# Mutating an antibody Fv against an AsnC/Lrp ligand-binding domain

A helical glutamate stood out at this site: in the starting model, heavy-chain leucines and a light-chain tyrosine lay against it while a light-chain arginine paired with its charge. It belongs to the target, a transcription regulator AsnC/Lrp ligand binding domain-containing protein from Salipiger.

Target sequence: MTTCVFVQIRCTPGTTYKVAEEIALREIHSELYSTSGEWDLLVKLYIPEGSDVGHYINEQLADVPGIERTLTTLTFKAF

Starting Fv: VH: QVQLVQSGAEVKKPGASVKVSCKAFGYTFFVKTIHWVRQAPGQGLEWVGWIDRKEPATNYAQKFQGRVTMTRDTSISTAYMELSRLRSDDTAVYYCARGVLGPSLIDIWGQGTMVTVSS VL: DIQMTQSPSSVSASVGDRVTIACRASESIRDRLNWYQQRPGKAPQLLIYAADSLRSGVPSRFSGSGSGTDFTLTINSLQPEDFATYYCQQGYTSTSTFGGGTKLEIK

Predicted complex (target, then binder):
Amino acid sequence: MTTCVFVQIRCTPGTTYKVAEEIALREIHSELYSTSGEWDLLVKLYIPEGSDVGHYINEQLADVPGIERTLTTLTFKAF
Amino acid sequence: QVQLVQSGAEVKKPGASVKVSCKAFGYTFFVKTIHWVRQAPGQGLEWVGWIDRKEPATNYAQKFQGRVTMTRDTSISTAYMELSRLRSDDTAVYYCARGVLGPSLIDIWGQGTMVTVSS
Amino acid sequence: DIQMTQSPSSVSASVGDRVTIACRASESIRDRLNWYQQRPGKAPQLLIYAADSLRSGVPSRFSGSGSGTDFTLTINSLQPEDFATYYCQQGYTSTSTFGGGTKLEIK
Repeated sequence: MTTCVFVQIRCTPGTTYKVAEEIALREIHSELYSTSGEWDLLVKLYIPEGSDVGHYINEQLADVPGIERTLTTLTFKAF
Repeated sequence: QVQLVQSGAEVKKPGASVKVSCKAFGYTFFVKTIHWVRQAPGQGLEWVGWIDRKEPATNYAQKFQGRVTMTRDTSISTAYMELSRLRSDDTAVYYCARGVLGPSLIDIWGQGTMVTVSS
Repeated sequence: DIQMTQSPSSVSASVGDRVTIACRASESIRDRLNWYQQRPGKAPQLLIYAADSLRSGVPSRFSGSGSGTDFTLTINSLQPEDFATYYCQQGYTSTSTFGGGTKLEIK
């Protein structure tokens, strides 16, 4: 079973929509939302079997222009 | 690989209807928008409309309002466009295309379906 | 509806040349402008989104610029595979609009 994670993304001001478009074009996410507060985007994604979570997320997002920082939350169980 | 595969060419008489199918592969069909875009021989691209899972479920270019119906069958990952009361100037290649982030950005196109309307 | 005007309608150029294609919107669309390439007999393919962002896998000789109403696509050092028709498309409103296209031909 693949692991579900959530990634919160803070974007450089004015770039949120561009960042969202790039994520969508890369097909990284299962769900993608804009959010209020300290974070600009929330990404729900599944880690492929056999992949390291941290390496996978970094490989998928590291070169997306406009990302200032991320916070990854692992999940253990869906209710 | 992400693909959109369309139904085969159609030849129709004026006044008839045509229904073009677009089957999606390699992604979760349910979560993305499908656009339809046509191209008459030797002409540019003309947007026909889109269908989405959110409300409103469809949006059509004003030129086609009342003549076009777009539907989806999620169980077989297929979108459809039906165009009625065909005229000779509806002769075109009809593309389906996948929208990302709703209707604003199109990333993957089907191979196109030639619809010829002649008497 | 927002009207999209492309110029020129066609251009002849040689391999190695630099070409610039213009697209103008009838009202501001901010950066919501996409560029597509269509090779003869093929479906269009996305090149550039958000005015200036290259889609992954697109060669760096392609670049886009502009905002508001005036946008350009530039191709540096043309290659044989670049001879195609190019379309701009606004993604600002819920109704999509394409420019009339620019055909790039071998001189």

That glutamate was target E21; numbering runs sequentially along each chain, not by an antibody scheme. None of these antibodies was made or assayed, so all structures and outcomes are predictions. Each candidate was built from and compared with the reference, the best design up to that point.

## 1. Heavy-chain F30H

Heavy-chain F30H left predicted binding about the same. Neither ring made steady contact with the target from this CDR-H1 position, and the starting design remained the reference.

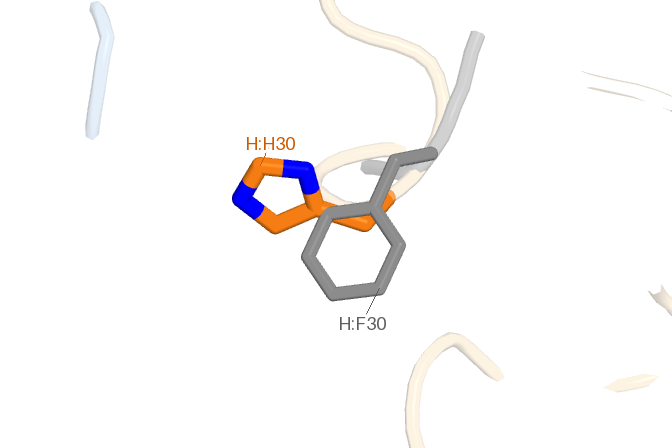
Heavy-chain F30H, with no target residue near enough to draw; close-ups show old side chains in gray, new ones in orange and target residues in blue. Dashes in these pictures mark polar contacts in a single prediction; the discussion ignores those that don't recur across predictions.

## 2. Light-chain R30S

Light-chain R30S, in CDR-L1, was computed to be roughly neutral and was not kept. The arginine had no steady target partner to lose, although the serine variant could not be placed with confidence.

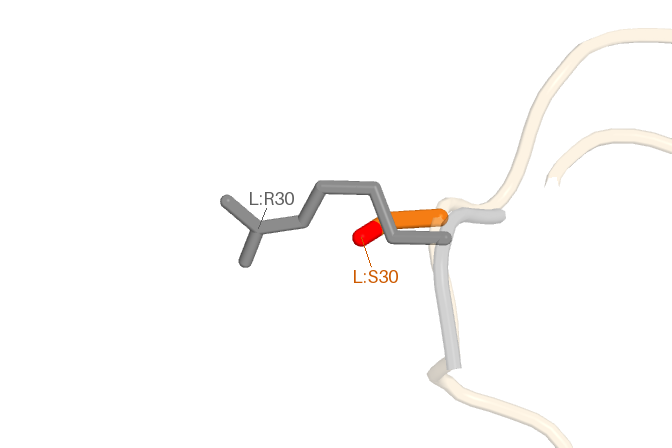
Light-chain R30S, with no target residue close enough to show.

## 3. Heavy-chain A57E and V100P

Together, heavy-chain A57E and V100P were predicted to improve binding, and both entered the reference. Position 57 in CDR-H2 had no lasting target contact before or after, while the CDR-H3 proline rested on target A24 as valine had. Proline may have stiffened the loop, but the contacts did not explain the gain or assign it to either mutation.

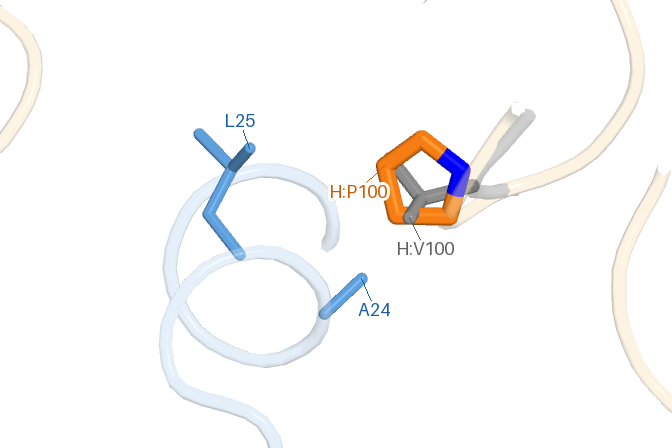
Heavy-chain V100P beside target A24 and L25.

## 4. Light-chain A50H and D52E

The CDR-L2 pair, light-chain A50H and D52E, was far inferior by the score and was dropped. Both original residues had engaged target K18, alanine by packing and aspartate through a salt bridge. No reliable pose emerged. Since glutamate preserved the charge, crowding or altered reach was a plausible cause.

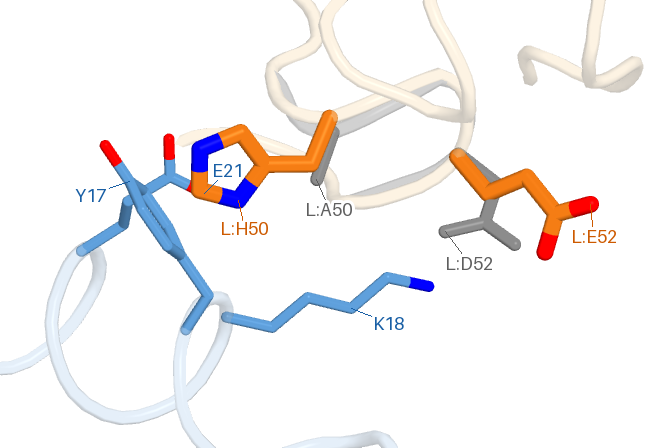
Light-chain A50H and D52E laid onto the reference pose, near target Y17, K18 and E21.

## 5. Light-chain R32H and R55M

Combining light-chain R32H and R55M was computed to be unfavorable, so the reference stood. In CDR-L1, R32 had lain against target Y17 and formed the salt bridge to E21, whereas R55 in CDR-L2 only grazed target L25. The new pose was uncertain, but a shorter, mostly neutral histidine would probably replace that bridge poorly.

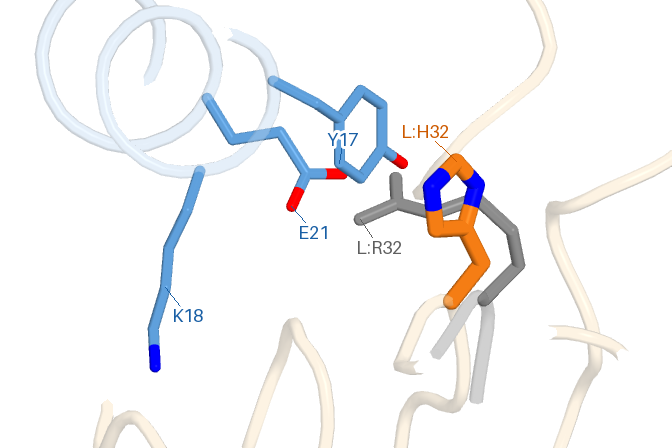
Light-chain R32H with target Y17, K18 and E21.

## 6. Heavy-chain L101N and light-chain R32V

Heavy-chain L101N with light-chain R32V was predicted to impair binding severely and was discarded. The CDR-H3 leucine had covered target A20, E21 and A24, and the arginine had engaged target Y17 and E21. Lost hydrophobic packing and lost charge pairing could each have contributed, though there was no trustworthy pose to check.

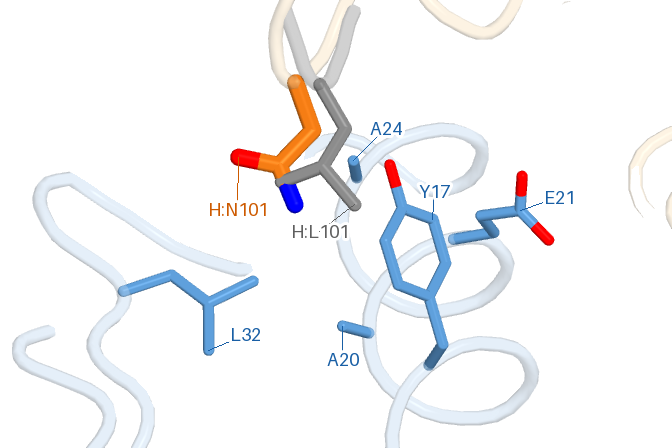
Heavy-chain L101N overlaid on the reference pose, with target Y17, A20, E21, A24 and L32.

## 7. Heavy-chain F29Y and F30H

Heavy-chain F29Y plus F30H was far superior by the score and became the reference. Neither phenylalanine had held a steady target contact. Now the histidine packed against target E27 and H29 and hydrogen-bonded to the latter's backbone, while the new tyrosine still had no stable partner. Heavy-chain Y27 also reached target S30, and heavy-chain D107 no longer sat near the like charge of target E27.

Because F30H alone had been neutral in candidate 1, the histidine apparently needed its new surroundings. F29Y, or the mutations from candidate 3, may have helped position CDR-H1.

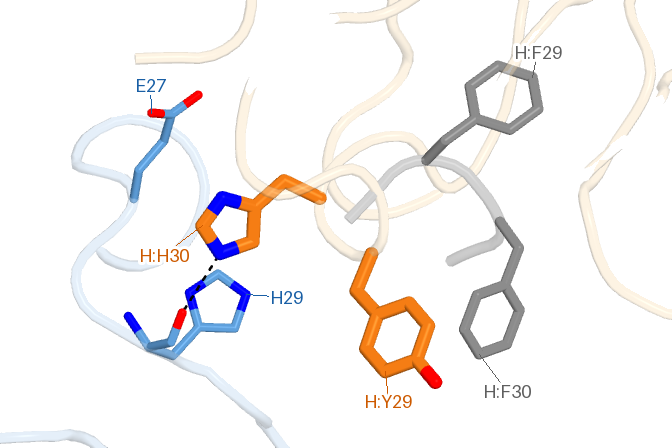
Heavy-chain F29Y and F30H near target E27 and H29, with the old binder laid onto the new pose.

## 8. Heavy-chain H30L and light-chain A50I

Pairing heavy-chain H30L with light-chain A50I was predicted to impair binding, and neither was kept. Leucine still touched target E27 and H29 but lost the backbone hydrogen bond. Isoleucine spread from target K18 onto Y17 and E21, and the light-chain R32 salt bridge disappeared. Heavy-chain Y29 replaced Y27 against target S30, and heavy-chain L101 reached target L32. The added packing seemingly could not repay the lost polar interactions.

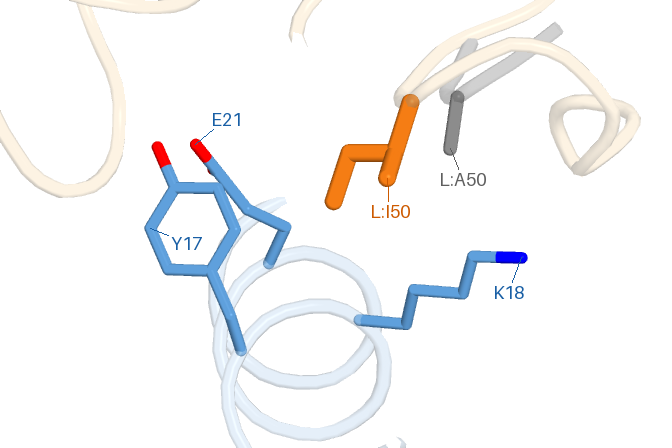
Light-chain A50I among target Y17, K18 and E21.

## 9. Heavy-chain L105R and light-chain S53Q

Heavy-chain L105R and light-chain S53Q were computed to be strongly unfavorable together, leaving the reference unchanged. The CDR-H3 leucine had packed against target E21 and L25, while the CDR-L2 serine merely brushed target K18. With no dependable pose, the likelier explanation was that arginine fitted this packing position badly, despite the nearby acids.

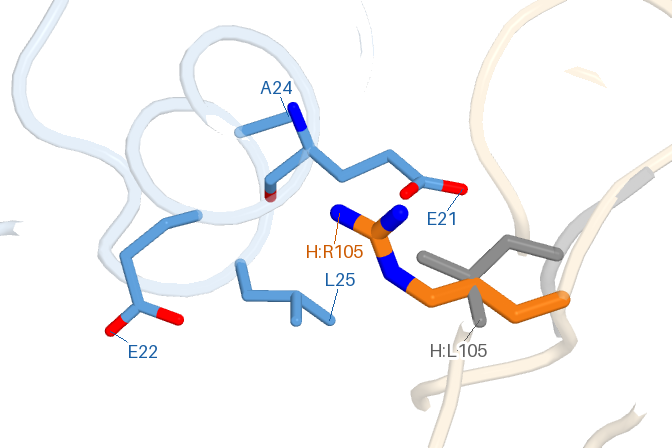
Heavy-chain L105R placed on the reference pose, beside target E21, E22, A24 and L25.

## 10. Light-chain R32K

On its own, light-chain R32K was far inferior by the score and was rejected. Lysine held neither the packing on target Y17 nor the salt bridge to E21, and the pose shifted. Positive charge alone appeared insufficient: arginine's longer reach and flat guanidinium group probably let it meet the ring and the carboxylate at once.

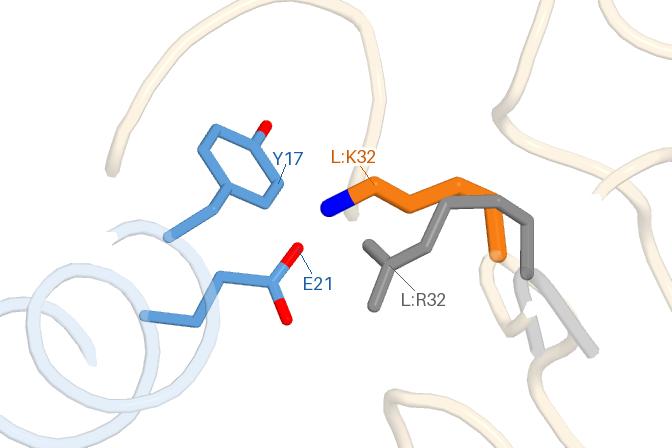
Light-chain R32K with target Y17 and E21.

## 11. Heavy-chain P100V and light-chain S53W

The heavy-chain reversion P100V, combined with light-chain S53W, made little difference to predicted binding and was not adopted. Valine added target L25 to the A24 contact, and tryptophan covered target K18, V19 and P65, where serine had hardly reached. However, heavy-chain S104 lost its hydrogen bond to target Y17, and the salt bridge to target K18 passed from light-chain D52 to D31. Gains and losses may have cancelled.

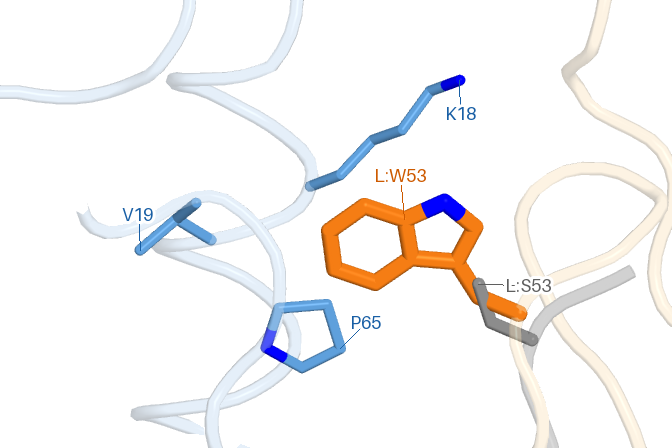
Light-chain S53W beside target K18, V19 and P65.

## 12. Heavy-chain P100N and light-chain R55Y

A large impairment of binding was predicted for heavy-chain P100N with light-chain R55Y, so both were dropped. Proline had sat on target A24, and arginine at the edge of target L25. The variant could not be confidently positioned. Asparagine may have suited the alanine's methyl group less than proline or valine did, but the tyrosine could also have been responsible.

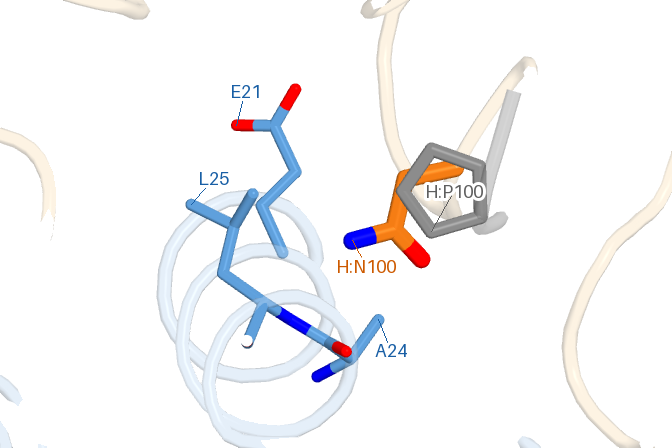
Heavy-chain P100N superimposed on the reference pose, with target E21, A24 and L25.

## 13. Heavy-chain R98Y and light-chain Y49R

Heavy-chain R98Y plus light-chain Y49R was computed to be highly unfavorable and was set aside. The CDR-H3 arginine had formed a salt bridge with target E27. The framework tyrosine had lain across target E21, E22 and L25, hydrogen-bonding to E22. Either loss might have been costly, and no convincing pose was available to distinguish them.

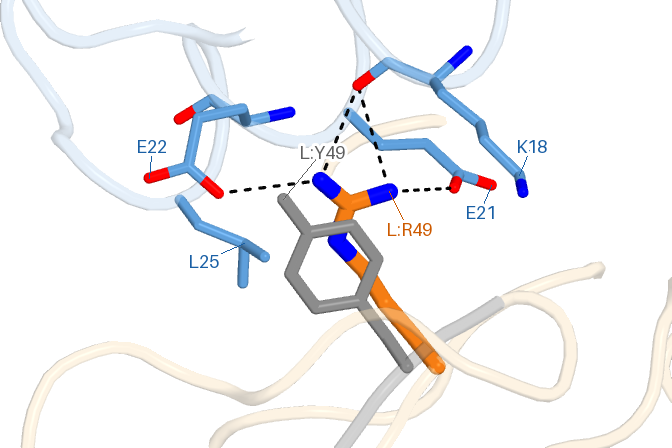
Light-chain Y49R with target K18, E21, E22 and L25.

## 14. Heavy-chain S104V and light-chain R55M

The candidate carrying heavy-chain S104V and light-chain R55M was inferior by the score, and the reference held. Valine lacked the hydroxyl that had bonded CDR-H3 to target Y17, and heavy-chain L101 and light-chain R32 also lost that ring. Light-chain Y49 stopped packing against target E22. Methionine settled onto target L25 and heavy-chain Y29 onto target S30, apparently without compensating.

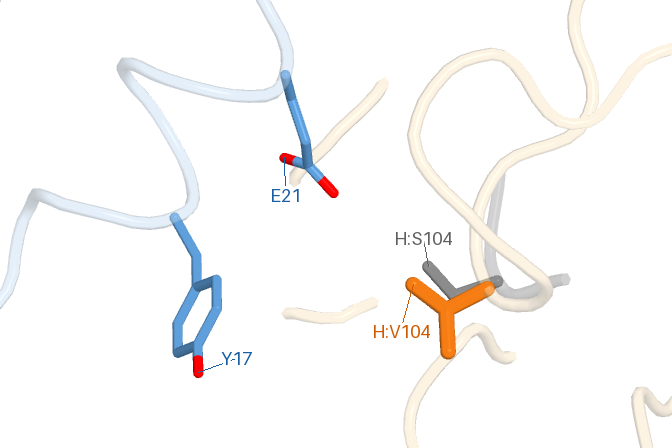
Heavy-chain S104V near target Y17 and E21.

## 15. Light-chain S56R

Light-chain S56R was predicted to improve binding and was carried forward. The CDR-L2 serine had made no steady contact, whereas arginine formed a salt bridge with target D63 and packed against target R26. Those contacts presumably outweighed the repulsion between the arginines. Heavy-chain Y29 also gained packing on target S30 and E31.

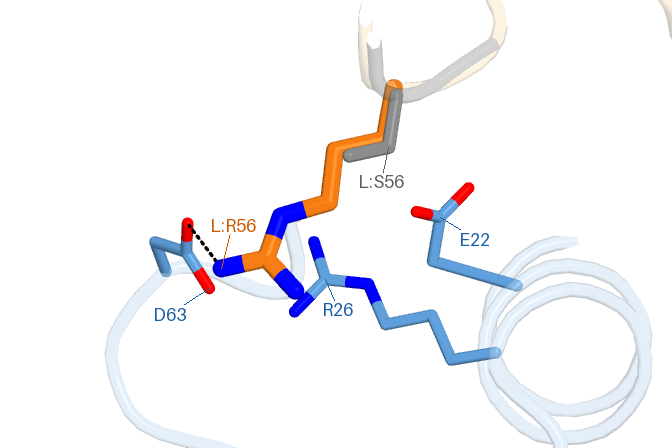
Light-chain S56R with target E22, R26 and D63.

## The resulting design and what the predictions favored

Candidate 15 was the best overall, carrying heavy-chain F29Y, F30H, A57E and V100P and light-chain S56R. It was far superior to the start by the score, with a moderately confident modelled interface.

Final Fv: VH: QVQLVQSGAEVKKPGASVKVSCKAFGYTYHVKTIHWVRQAPGQGLEWVGWIDRKEPETNYAQKFQGRVTMTRDTSISTAYMELSRLRSDDTAVYYCARGPLGPSLIDIWGQGTMVTVSS VL: DIQMTQSPSSVSASVGDRVTIACRASESIRDRLNWYQQRPGKAPQLLIYAADSLRRGVPSRFSGSGSGTDFTLTINSLQPEDFATYYCQQGYTSTSTFGGGTKLEIK

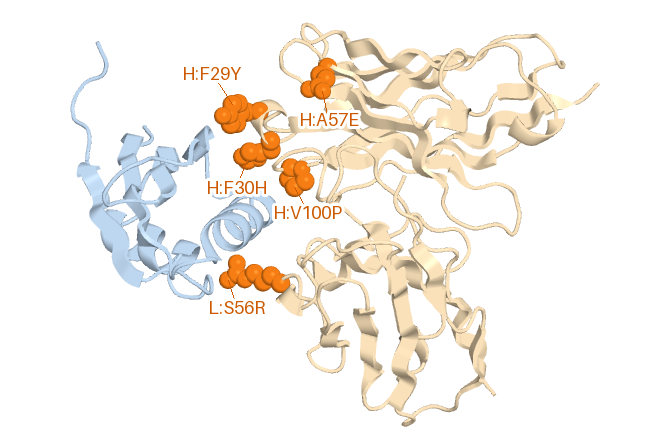
The final complex, with the target pale blue, the binder pale orange and side chains that differ from the start as orange spheres.

Along the target helix, the predictions favored nonpolar side chains at heavy-chain 100, 101 and 105, with light-chain L46 and Y49 also covering target L25. Around that packing they favored well-placed polar partners: light-chain R32 for target E21, light-chain D52 for target K18, and the heavy-chain S104 hydroxyl for target Y17. At the target's loops, they favored heavy-chain R98 against target E27, heavy-chain Y29 and H30 together, and light-chain R56 reaching target D63.

The clearest evidence concerned light-chain R32 and R56, each isolated by a single mutation; most other preferences were inferred from pairs. The predictions argued against replacing light-chain R32 even with lysine, putting polar or charged groups at the CDR-H3 packing positions, enlarging light-chain A50, or trading hydrogen bonds for hydrophobic bulk.